The target is the bacterial enzyme dUTP diphosphatase, and the binder is a 94-residue minibinder.

Target sequence: MNVKIKRLDKDLPLPQYETDGSVGFDILARAETIVPPRSLALVPGNIIVEVPDGYMLTVAARSSTPRKMGLLTPHGIGIIDHDYCGPEDEVKIQVYNFTDEEVVVGRGDKIAQGLFVRVDKLVWREVDDLRVVSRGGFGSTDRQHKSKLNEKRSLHNAVRD

Starting binder sequence: GSSPFGGGSDSDEAFFAFMGPLLHDPALQRFMAEMVREERDALRRGAVYSAKERRRVAQYAELFFDFAERHKDESPYIAEMAEDLREILEILRR

Structure prediction before any mutation:
């Protein structure tokens, strides 16, 4: 599958997967970004991406970033839809400097990773009942999740093979 | 300030604006809990951090601990974070 991508700074490399087993590709800072102490900032990510239909692009933190840089980069912030690909729709990385010192993100620094996640648009089939006997509340089994999540999984699983 | 980024005037306000969306997303809660657990496990194994790295870990552990204590009843992931962050802070006191 080919994905249309534009680099704003073509002297920086295209996003790459660090290993053949990596699920995320590195997102590099396009420009030096100064993040004052105890402050939020947006780091420009250098790319505009036409996300394929049936996918979303999510921006995720690298687990070492808080220790190595003094920044938090939360997962799931910056979910990028198929139509977020106009001339000003550069991927941006929201960061928080939790330290008492200025943090400088250098041009070309690995600031986050991007992941393409397949998503299906579902058609609801409303029913009156799902199970005759409840499986159990939260914390009664390791496999039990929040009821909203279980409800969505049950609707998806009700679609026949 | 008037900026959604907080402008540096109140670290607690900026942090909670940053963390607010995570209260409603179990996948993000799980990721944060796993990140904290990895840090705790590294410290248990005697990982050697520079002085600057130790300060950064203490700083985010204190911020996350305040968050986790306030919201631990809302998620088992947040409750796990609170326990692990307490241990991280205990290890780093030395």
């Amino acid at each position: 599958m080919n994905v249309k991508i534009k680099r704003l700074d073509k002297d920086l490399p295209l996003p790459q997967y660090e290993t053949d087993g990596s699920v995320g590709f590195d997102i590099l800072a396009r420009a030096e970004t100064i993040v004052p102490p105890r402050s939020l900032a947006l780091v420009p990510g250098n790319i505009i991406v036409e996300v394929p239909d049936g996918y979303m692009l999510t921006v995720a933190a690298r687990s070492s970033t808080p220790r190595k840089m003094g920044l938090l980069t939360p997962h799931g912030i910056g979910i990028i839809d198929h139509d977020y690909c106009g001339p000003e729709d550069e991927v941006k990385i929201q960061v928080y400097n939790f330290t008492d010192e200025e943090v400088v993100v250098g041009r070309g620094d690995k600031i986050a990773q991007g992941l393409f996640v397949r998503v299906d648009k579902l058609v609801w089939r409303e029913v009156d009942d799902l199970r005759v006997v409840s499986r159990g509340g939260f914390g009664s089994t390791d496999r039990q999740h929040k009821s909203k999540l279980n409800e969505k999984r049950s609707l998806h699983n009700a679609v026949r093979d | 300030g008037s900026s959604p980024f907080g402008g540096g005037s109140d670290s607690d306000e900026a942090f909670f604006a940053f963390m607010g969306p995570l209260l409603h997303d179990p996948a993000l809660q799980r990721f944060m809990a796993e990140m904290v657990r990895e840090e705790r496990d590294a410290l248990r194994r005697g990982a050697v951090y520079s002085a600057k790295e130790r300060r950064r870990v203490a700083q985010y552990a204190e911020l996350f601990f305040d968050f986790a204590e306030r919201h631990k009843d809302e998620s088992p992931y947040i409750a796990e974070m609170a326990e692990d962050l307490r241990e991280i802070l205990e290890i780093l006191r030395r």

Nothing here is measured in a laboratory: the structures are computed models, and every effect on binding is likewise a computed judgement.

The first variant carries one mutation, Phe64 to Trp. The binder bearing it is predicted to engage the target about as tightly as the parent, here the starting design, so the parent stays. Residue 64 lies on the binder's third helix, where Phe packs against the target's Leu72. Trp makes the same contact. Both side chains are large, aromatic and hydrophobic, which probably explains why the exchange matters so little.

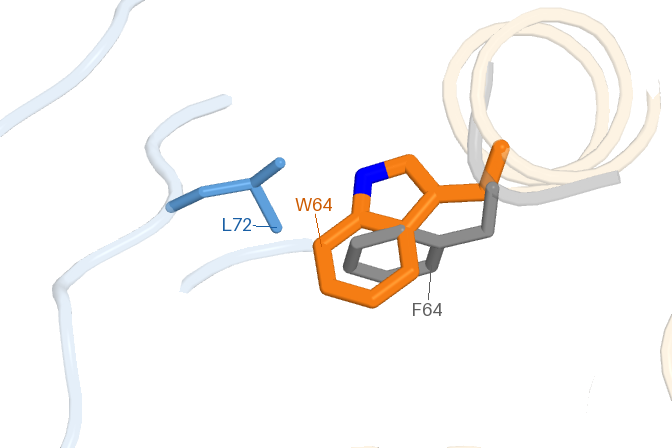
Close-up of Phe64 to Trp beside the target's Leu72, with the old side chain in gray, the new one in orange and the target residue in blue. Throughout, dashed lines are the polar contacts of just the one model drawn; the description keeps to bonds found in a majority of the models.

Next, two mutations on helix 1 arrive together: Phe15 to Leu and Leu22 to Val. Outcome of the pair: the complex is predicted to be about as stable as before, and the parent is kept. Phe15 packs on the target's Tyr96, whereas Leu15 only grazes it. Residue 22 has no lasting contact with the target in either form. The modelled binder also shifts on the target, so the weakened contact at 15 cannot be read in isolation.

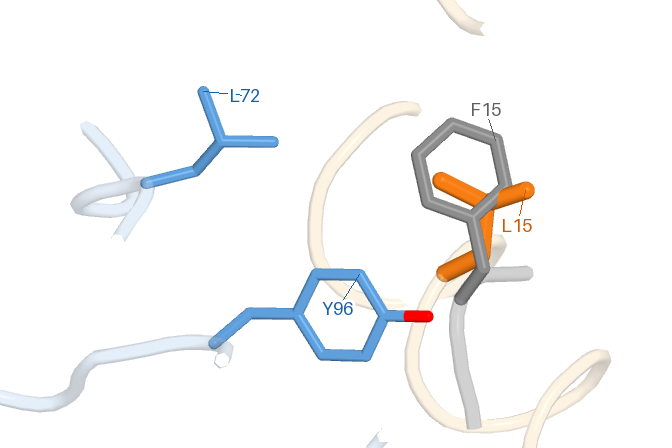
Close-up of Phe15 to Leu, with the target's Leu72 and Tyr96.

Now Leu22 to Val is made alone. Assuming the binder acquires it, the complex is expected to be about as stable as before, and the parent does not change. Neither Leu22 nor Val22 holds a steady contact with the target. Both are hydrophobic, and Val is only slightly smaller, so a small effect is unsurprising. The pose moves here too, for reasons the contacts do not reveal.

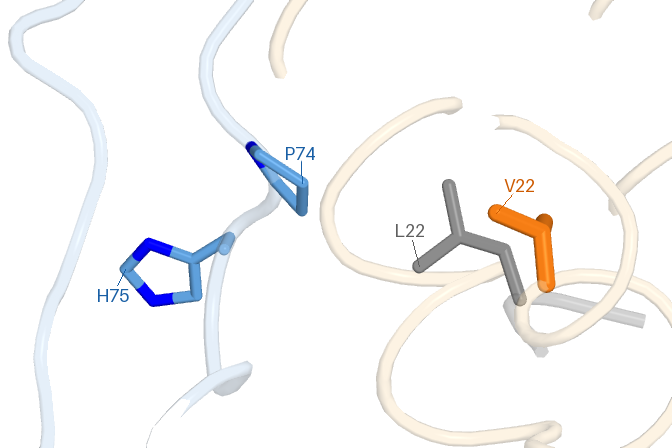
Close-up of Leu22 to Val, with the target's Pro74 and His75.

The next variant changes Arg56 to Asn, on helix 3. Binding is predicted to improve, and this variant becomes the parent. Arg56 hydrogen-bonds to the backbone of the target's Arg67 and Lys68 and packs on Gly70 and Phe98. Asn56 keeps the bond to the Arg67 backbone, still packs on Gly70 and Phe98, and adds packing on Arg67. A likely benefit is that a positive charge no longer sits beside the target's own positive Arg67 and Lys68. The pose also shifts, and the binder's Gln59 gains a hydrogen bond to the backbone of the target's Asp100.

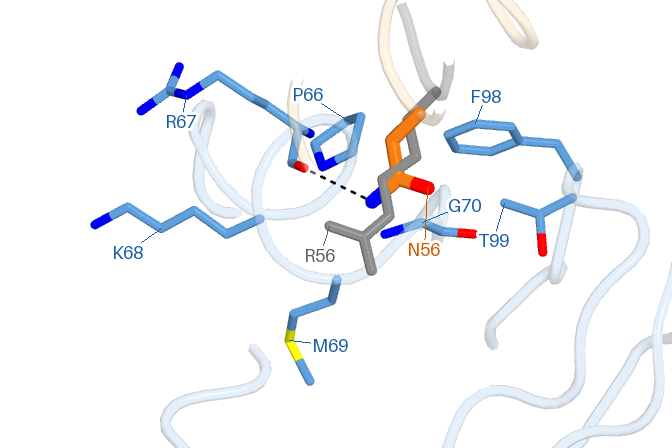
Close-up of Arg56 to Asn, with the target's Pro66, Arg67, Lys68, Met69, Gly70, Phe98 and Thr99.

Position 64 returns with Phe64 to Met. Entry note: this variant is predicted to bind the target about as tightly as the parent, which is retained. Phe64 packs on the target's Leu72; Met64 has no steady contact. The binder's Tyr60, however, now packs on Leu72. One hydrophobic contact may therefore be standing in for another.

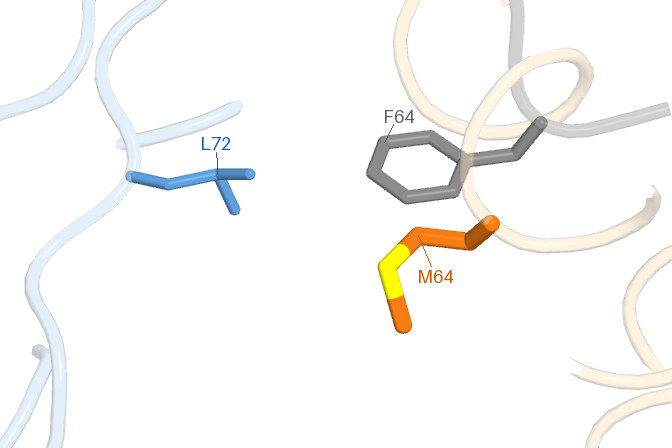
Close-up of Phe64 to Met, with the target's Leu72.

Two loop mutations come next as a pair, Ser11 to Trp and Tyr49 to Glu. This variant is predicted to bind the target worse, and the parent stands. In the parent, Ser11 packs on the target's Arg38 and Tyr49 packs on its Arg67. Neither replacement settles into a position the model can place with confidence, so both contacts are in doubt. A negative Glu near a positive Arg looks reasonable on charge alone, so charge does not explain the loss. Nor can the blame be divided between the two mutations.

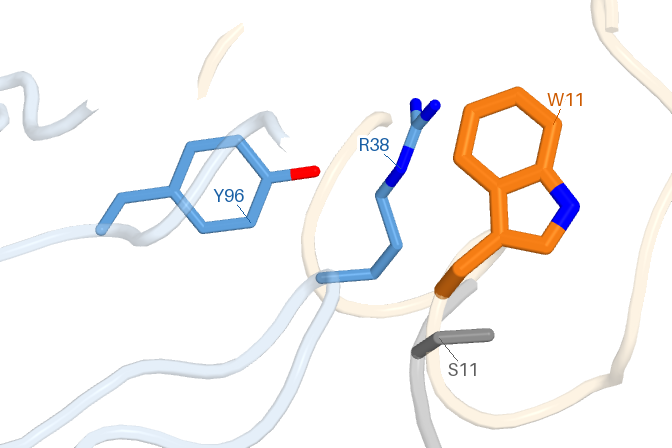
Close-up of Ser11 to Trp, with the target's Arg38 and Tyr96.

On helix 2, the mutation is Leu28 to Phe. The binder bearing it is predicted to engage the target about as tightly as the parent, which is unchanged. Leu28 packs on the target's His75, while Phe28 packs on the neighboring Pro74. Elsewhere, the binder's Phe15 gains packing on Leu72, and its Phe18 gains packing on Leu40 and Gln94. These extra contacts bring no clear predicted gain, and the contacts do not say why.

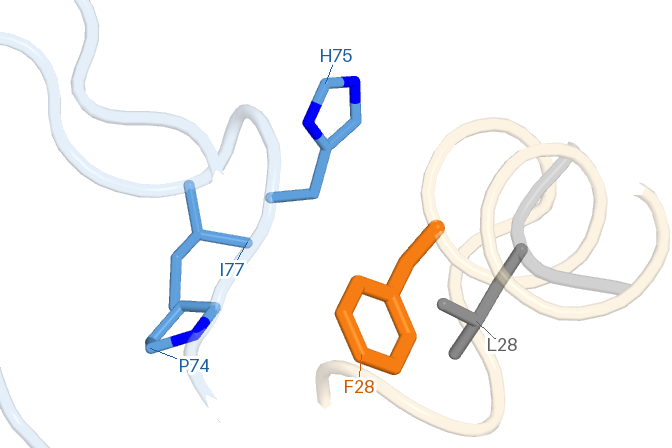
Close-up of Leu28 to Phe, with the target's Pro74, His75 and Ile77.

The next mutation is Ala17 to Leu, on helix 1. Outcome: the complex is predicted to be about as stable as before, so the parent remains. Ala17 makes only marginal contact with the target's Leu40, and the larger Leu17 packs on it properly. Matching one hydrophobic side chain to another is sound chemistry, yet the added contact brings no clear gain in predicted affinity.

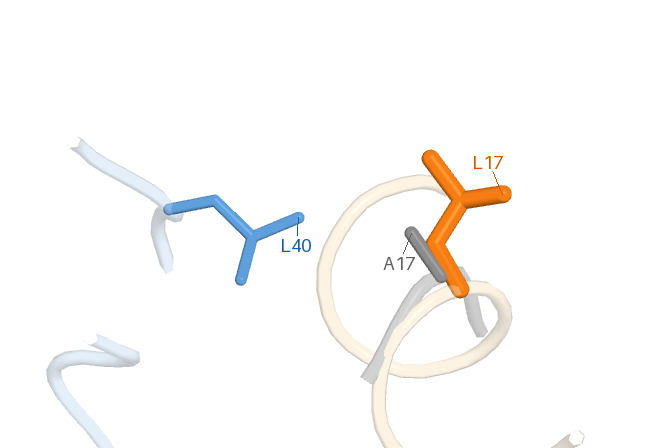
Close-up of Ala17 to Leu, with the target's Leu40 and the old binder laid onto the new pose.

Another pair follows: Ser11 to Glu in the loop and Phe18 to Val on helix 1. Assuming the binder acquires both, the complex is predicted to be more stable, and this variant becomes the parent. Glu11 packs on the target's Arg38, as Ser11 does, but brings a negative charge close to a positive one, which may help. Val18 keeps the packing on Pro74 and Tyr96 and gives up Leu72, as might be expected of a smaller side chain. The predicted gain belongs to the pair; neither mutation is tested alone.

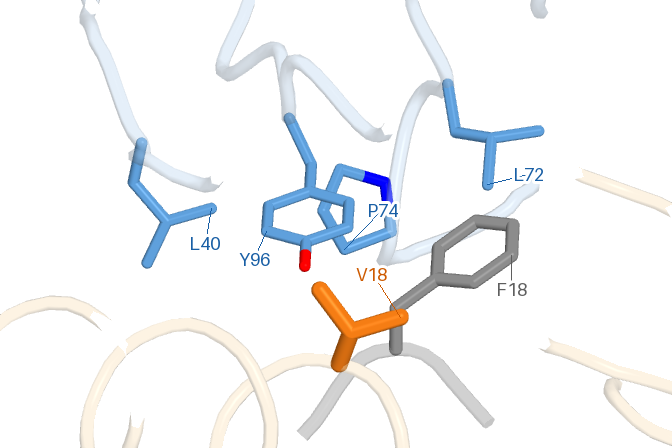
Close-up of Phe18 to Val, with the target's Leu40, Leu72, Pro74 and Tyr96.

Helix 2 is altered by Met32 to Tyr. Its predicted consequence is improved binding, and the variant is carried forward as the parent. Met32 lightly touches the target's Leu72. Tyr32 forms a hydrogen bond to the backbone of Thr73, something a Met side chain is poorly equipped to do, and this is a probable source of the gain. The binder's Met35 also begins to pack on the target's Ser63.

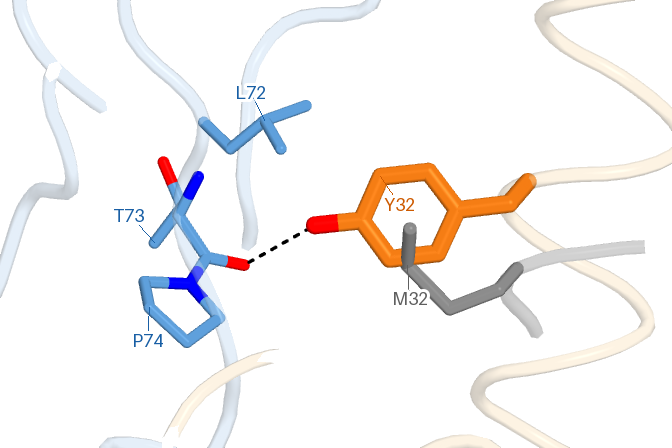
Close-up of Met32 to Tyr, with the target's Leu72, Thr73 and Pro74.

Helix 3 now receives Val57 to Thr. Entry note: this variant is predicted to bind the target less tightly than the parent, which is kept. Val57 packs against the target's Arg67, and Thr57 scarcely reaches it. The two side chains are similar in size, but Thr is more polar, so the likely cost is a weaker nonpolar contact with the carbon-rich part of the Arg side chain.

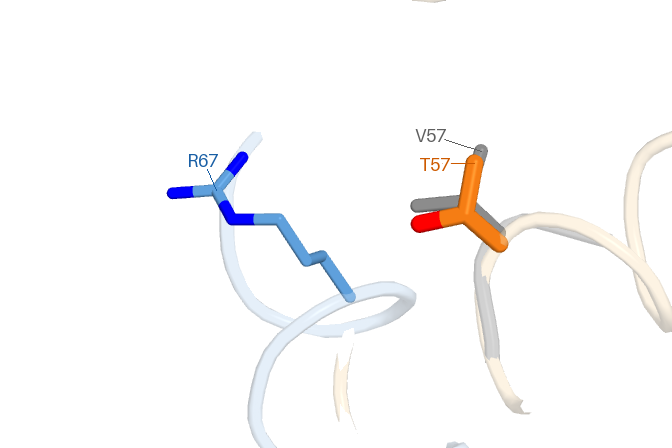
Close-up of Val57 to Thr, with the target's Arg67 and the old binder laid onto the new pose.

Two residues further along the same helix, the mutation is Gln59 to Tyr. This variant is predicted to bind the target about as well as the parent, which stays. Gln59 packs on the target's Phe98 and Thr99 and hydrogen-bonds to the backbone of Asp100. Tyr59 packs on all three residues but lacks that hydrogen bond, and Met35 loses its contact with Ser63. Broader packing may roughly offset the lost bond.

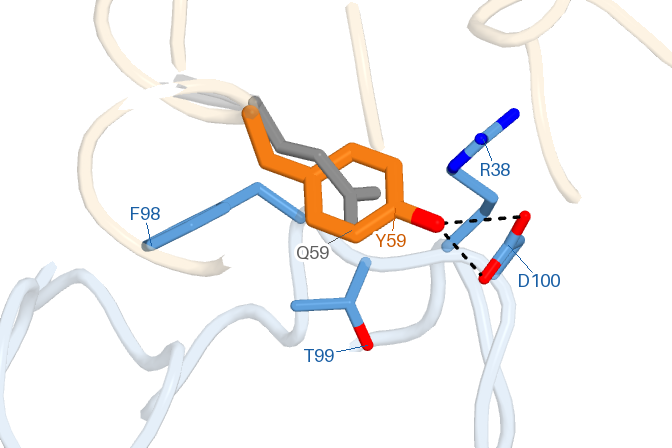
Close-up of Gln59 to Tyr, with the target's Arg38, Phe98, Thr99 and Asp100.

The next pair is Ala14 to Ser, in the loop before helix 1, and His71 to Tyr, on helix 3. The binder bearing both is predicted to engage the target more tightly than the parent does, and it becomes the new parent. Ala14 packs on the target's Ser39, Leu40 and Tyr96; Ser14 just brushes Tyr96. Residue 71 has no steady contact before or after. Elsewhere, Phe15 gains Leu72, Val18 gains Leu40 and Met19 gains Pro74, while Asn56 loses Gly70 and Gln59 loses its bond to Asp100. The added hydrophobic packing may outweigh the losses, but the two mutations cannot be separated.

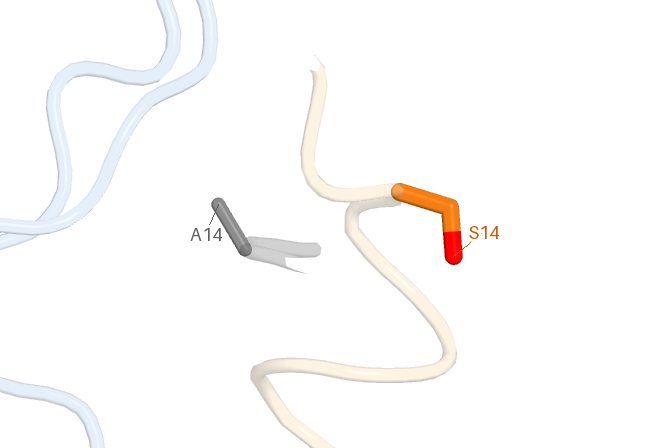
Close-up of Ala14 to Ser, with the old binder laid onto the new pose and no target residue close enough to be drawn.

Phe15 to Val is the next mutation on helix 1. Outcome: the complex is predicted to be much less stable, and the parent is kept. Phe15 packs on the target's Leu72, but Val15 has no steady contact. The pose shifts, and three neighboring contacts go as well: Val18 with Leu40, Met19 with Pro74, and Pro21 with His75. Val is shorter than either Phe or the Leu tried earlier, so it may simply fail to fill the space.

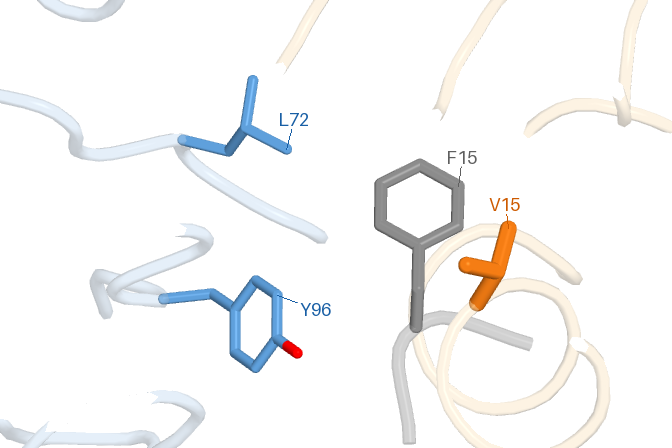
Close-up of Phe15 to Val, with the target's Leu72 and Tyr96.

Further along helix 3, the mutation is Asp73 to His. Assuming the binder acquires it, the complex is expected to be about as stable as before, and the parent stays. Neither side chain has a steady contact with the target, which fits the small effect despite the loss of a negative charge.

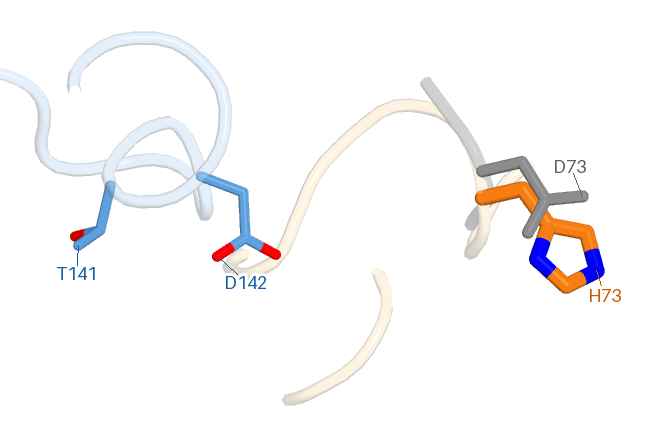
Close-up of Asp73 to His, with the target's Thr141 and Asp142.

Leu22 to Val reappears, now joined by Lys72 to Arg on helix 3. Binding is predicted to hold at about the parent's level, and the parent is retained. Neither position touches the target steadily in either form, and Lys and Arg share a positive charge. Pro21 loses its packing on the target's His75, without a clear predicted penalty.

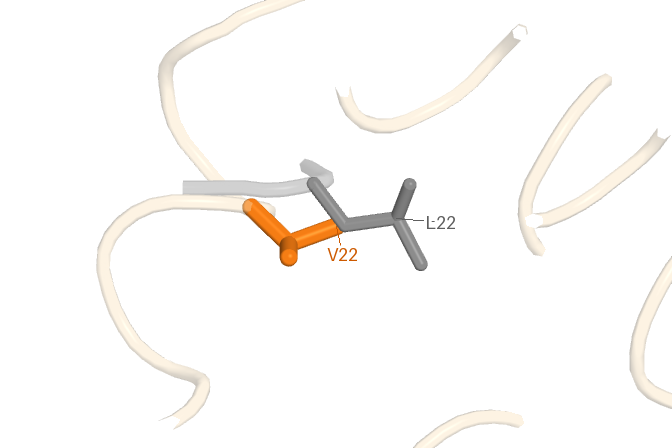
Close-up of Leu22 to Val, with no target residue close enough to be drawn.

The best design overall is therefore the variant that added Ala14 to Ser and His71 to Tyr. It also carries Arg56 to Asn, Ser11 to Glu, Phe18 to Val and Met32 to Tyr, and it is predicted to bind far more tightly than the starting design.

Final binder sequence: GSSPFGGGSDEDESFFAVMGPLLHDPALQRFYAEMVREERDALRRGAVYSAKERRNVAQYAELFFDFAERYKDESPYIAEMAEDLREILEILRR

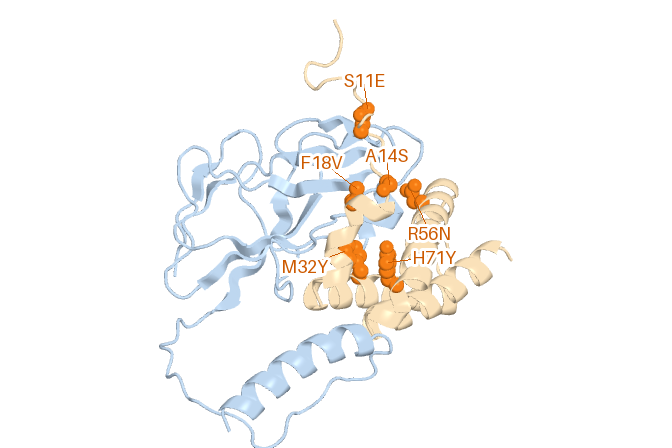
The whole final complex, with the target in pale blue, the binder in pale orange and the side chains that differ from the start as orange spheres.

What does this target want from a binder? The predictions favor a hydrophobic face on helix 1 against the target's Leu40, Leu72, Pro74 and Tyr96. Position 15 needs a side chain with reach: Phe serves well, Leu was tolerated in an earlier background alongside Leu22 to Val, and Val is best avoided. Val suits position 18 in the final design, though it arrived together with Glu11. On helix 2, Tyr32 is favored, probably for its hydrogen bond to the Thr73 backbone.

The target's Arg67 calls for a mixed surface. In the final model, the binder's Glu39 and Glu53 form salt bridges with it, while Val57 supplies nonpolar packing that Thr does not match. Asn is favored over Arg at position 56, where it bonds to the Arg67 backbone without adding positive charge. Nearby, Gln59 and Tyr60 pack on Phe98, and Tyr is an acceptable alternative at 59.

Some positions are forgiving: 64 accepts Phe, Trp or Met, and 28 accepts Leu or Phe. In the loops, the predictions advise against combining Trp11 with Glu49, though which one does the harm is unknown. Finally, a new contact does not guarantee a better prediction, as Leu17 shows; the predictions favor keeping the contacts that work together over simply adding more.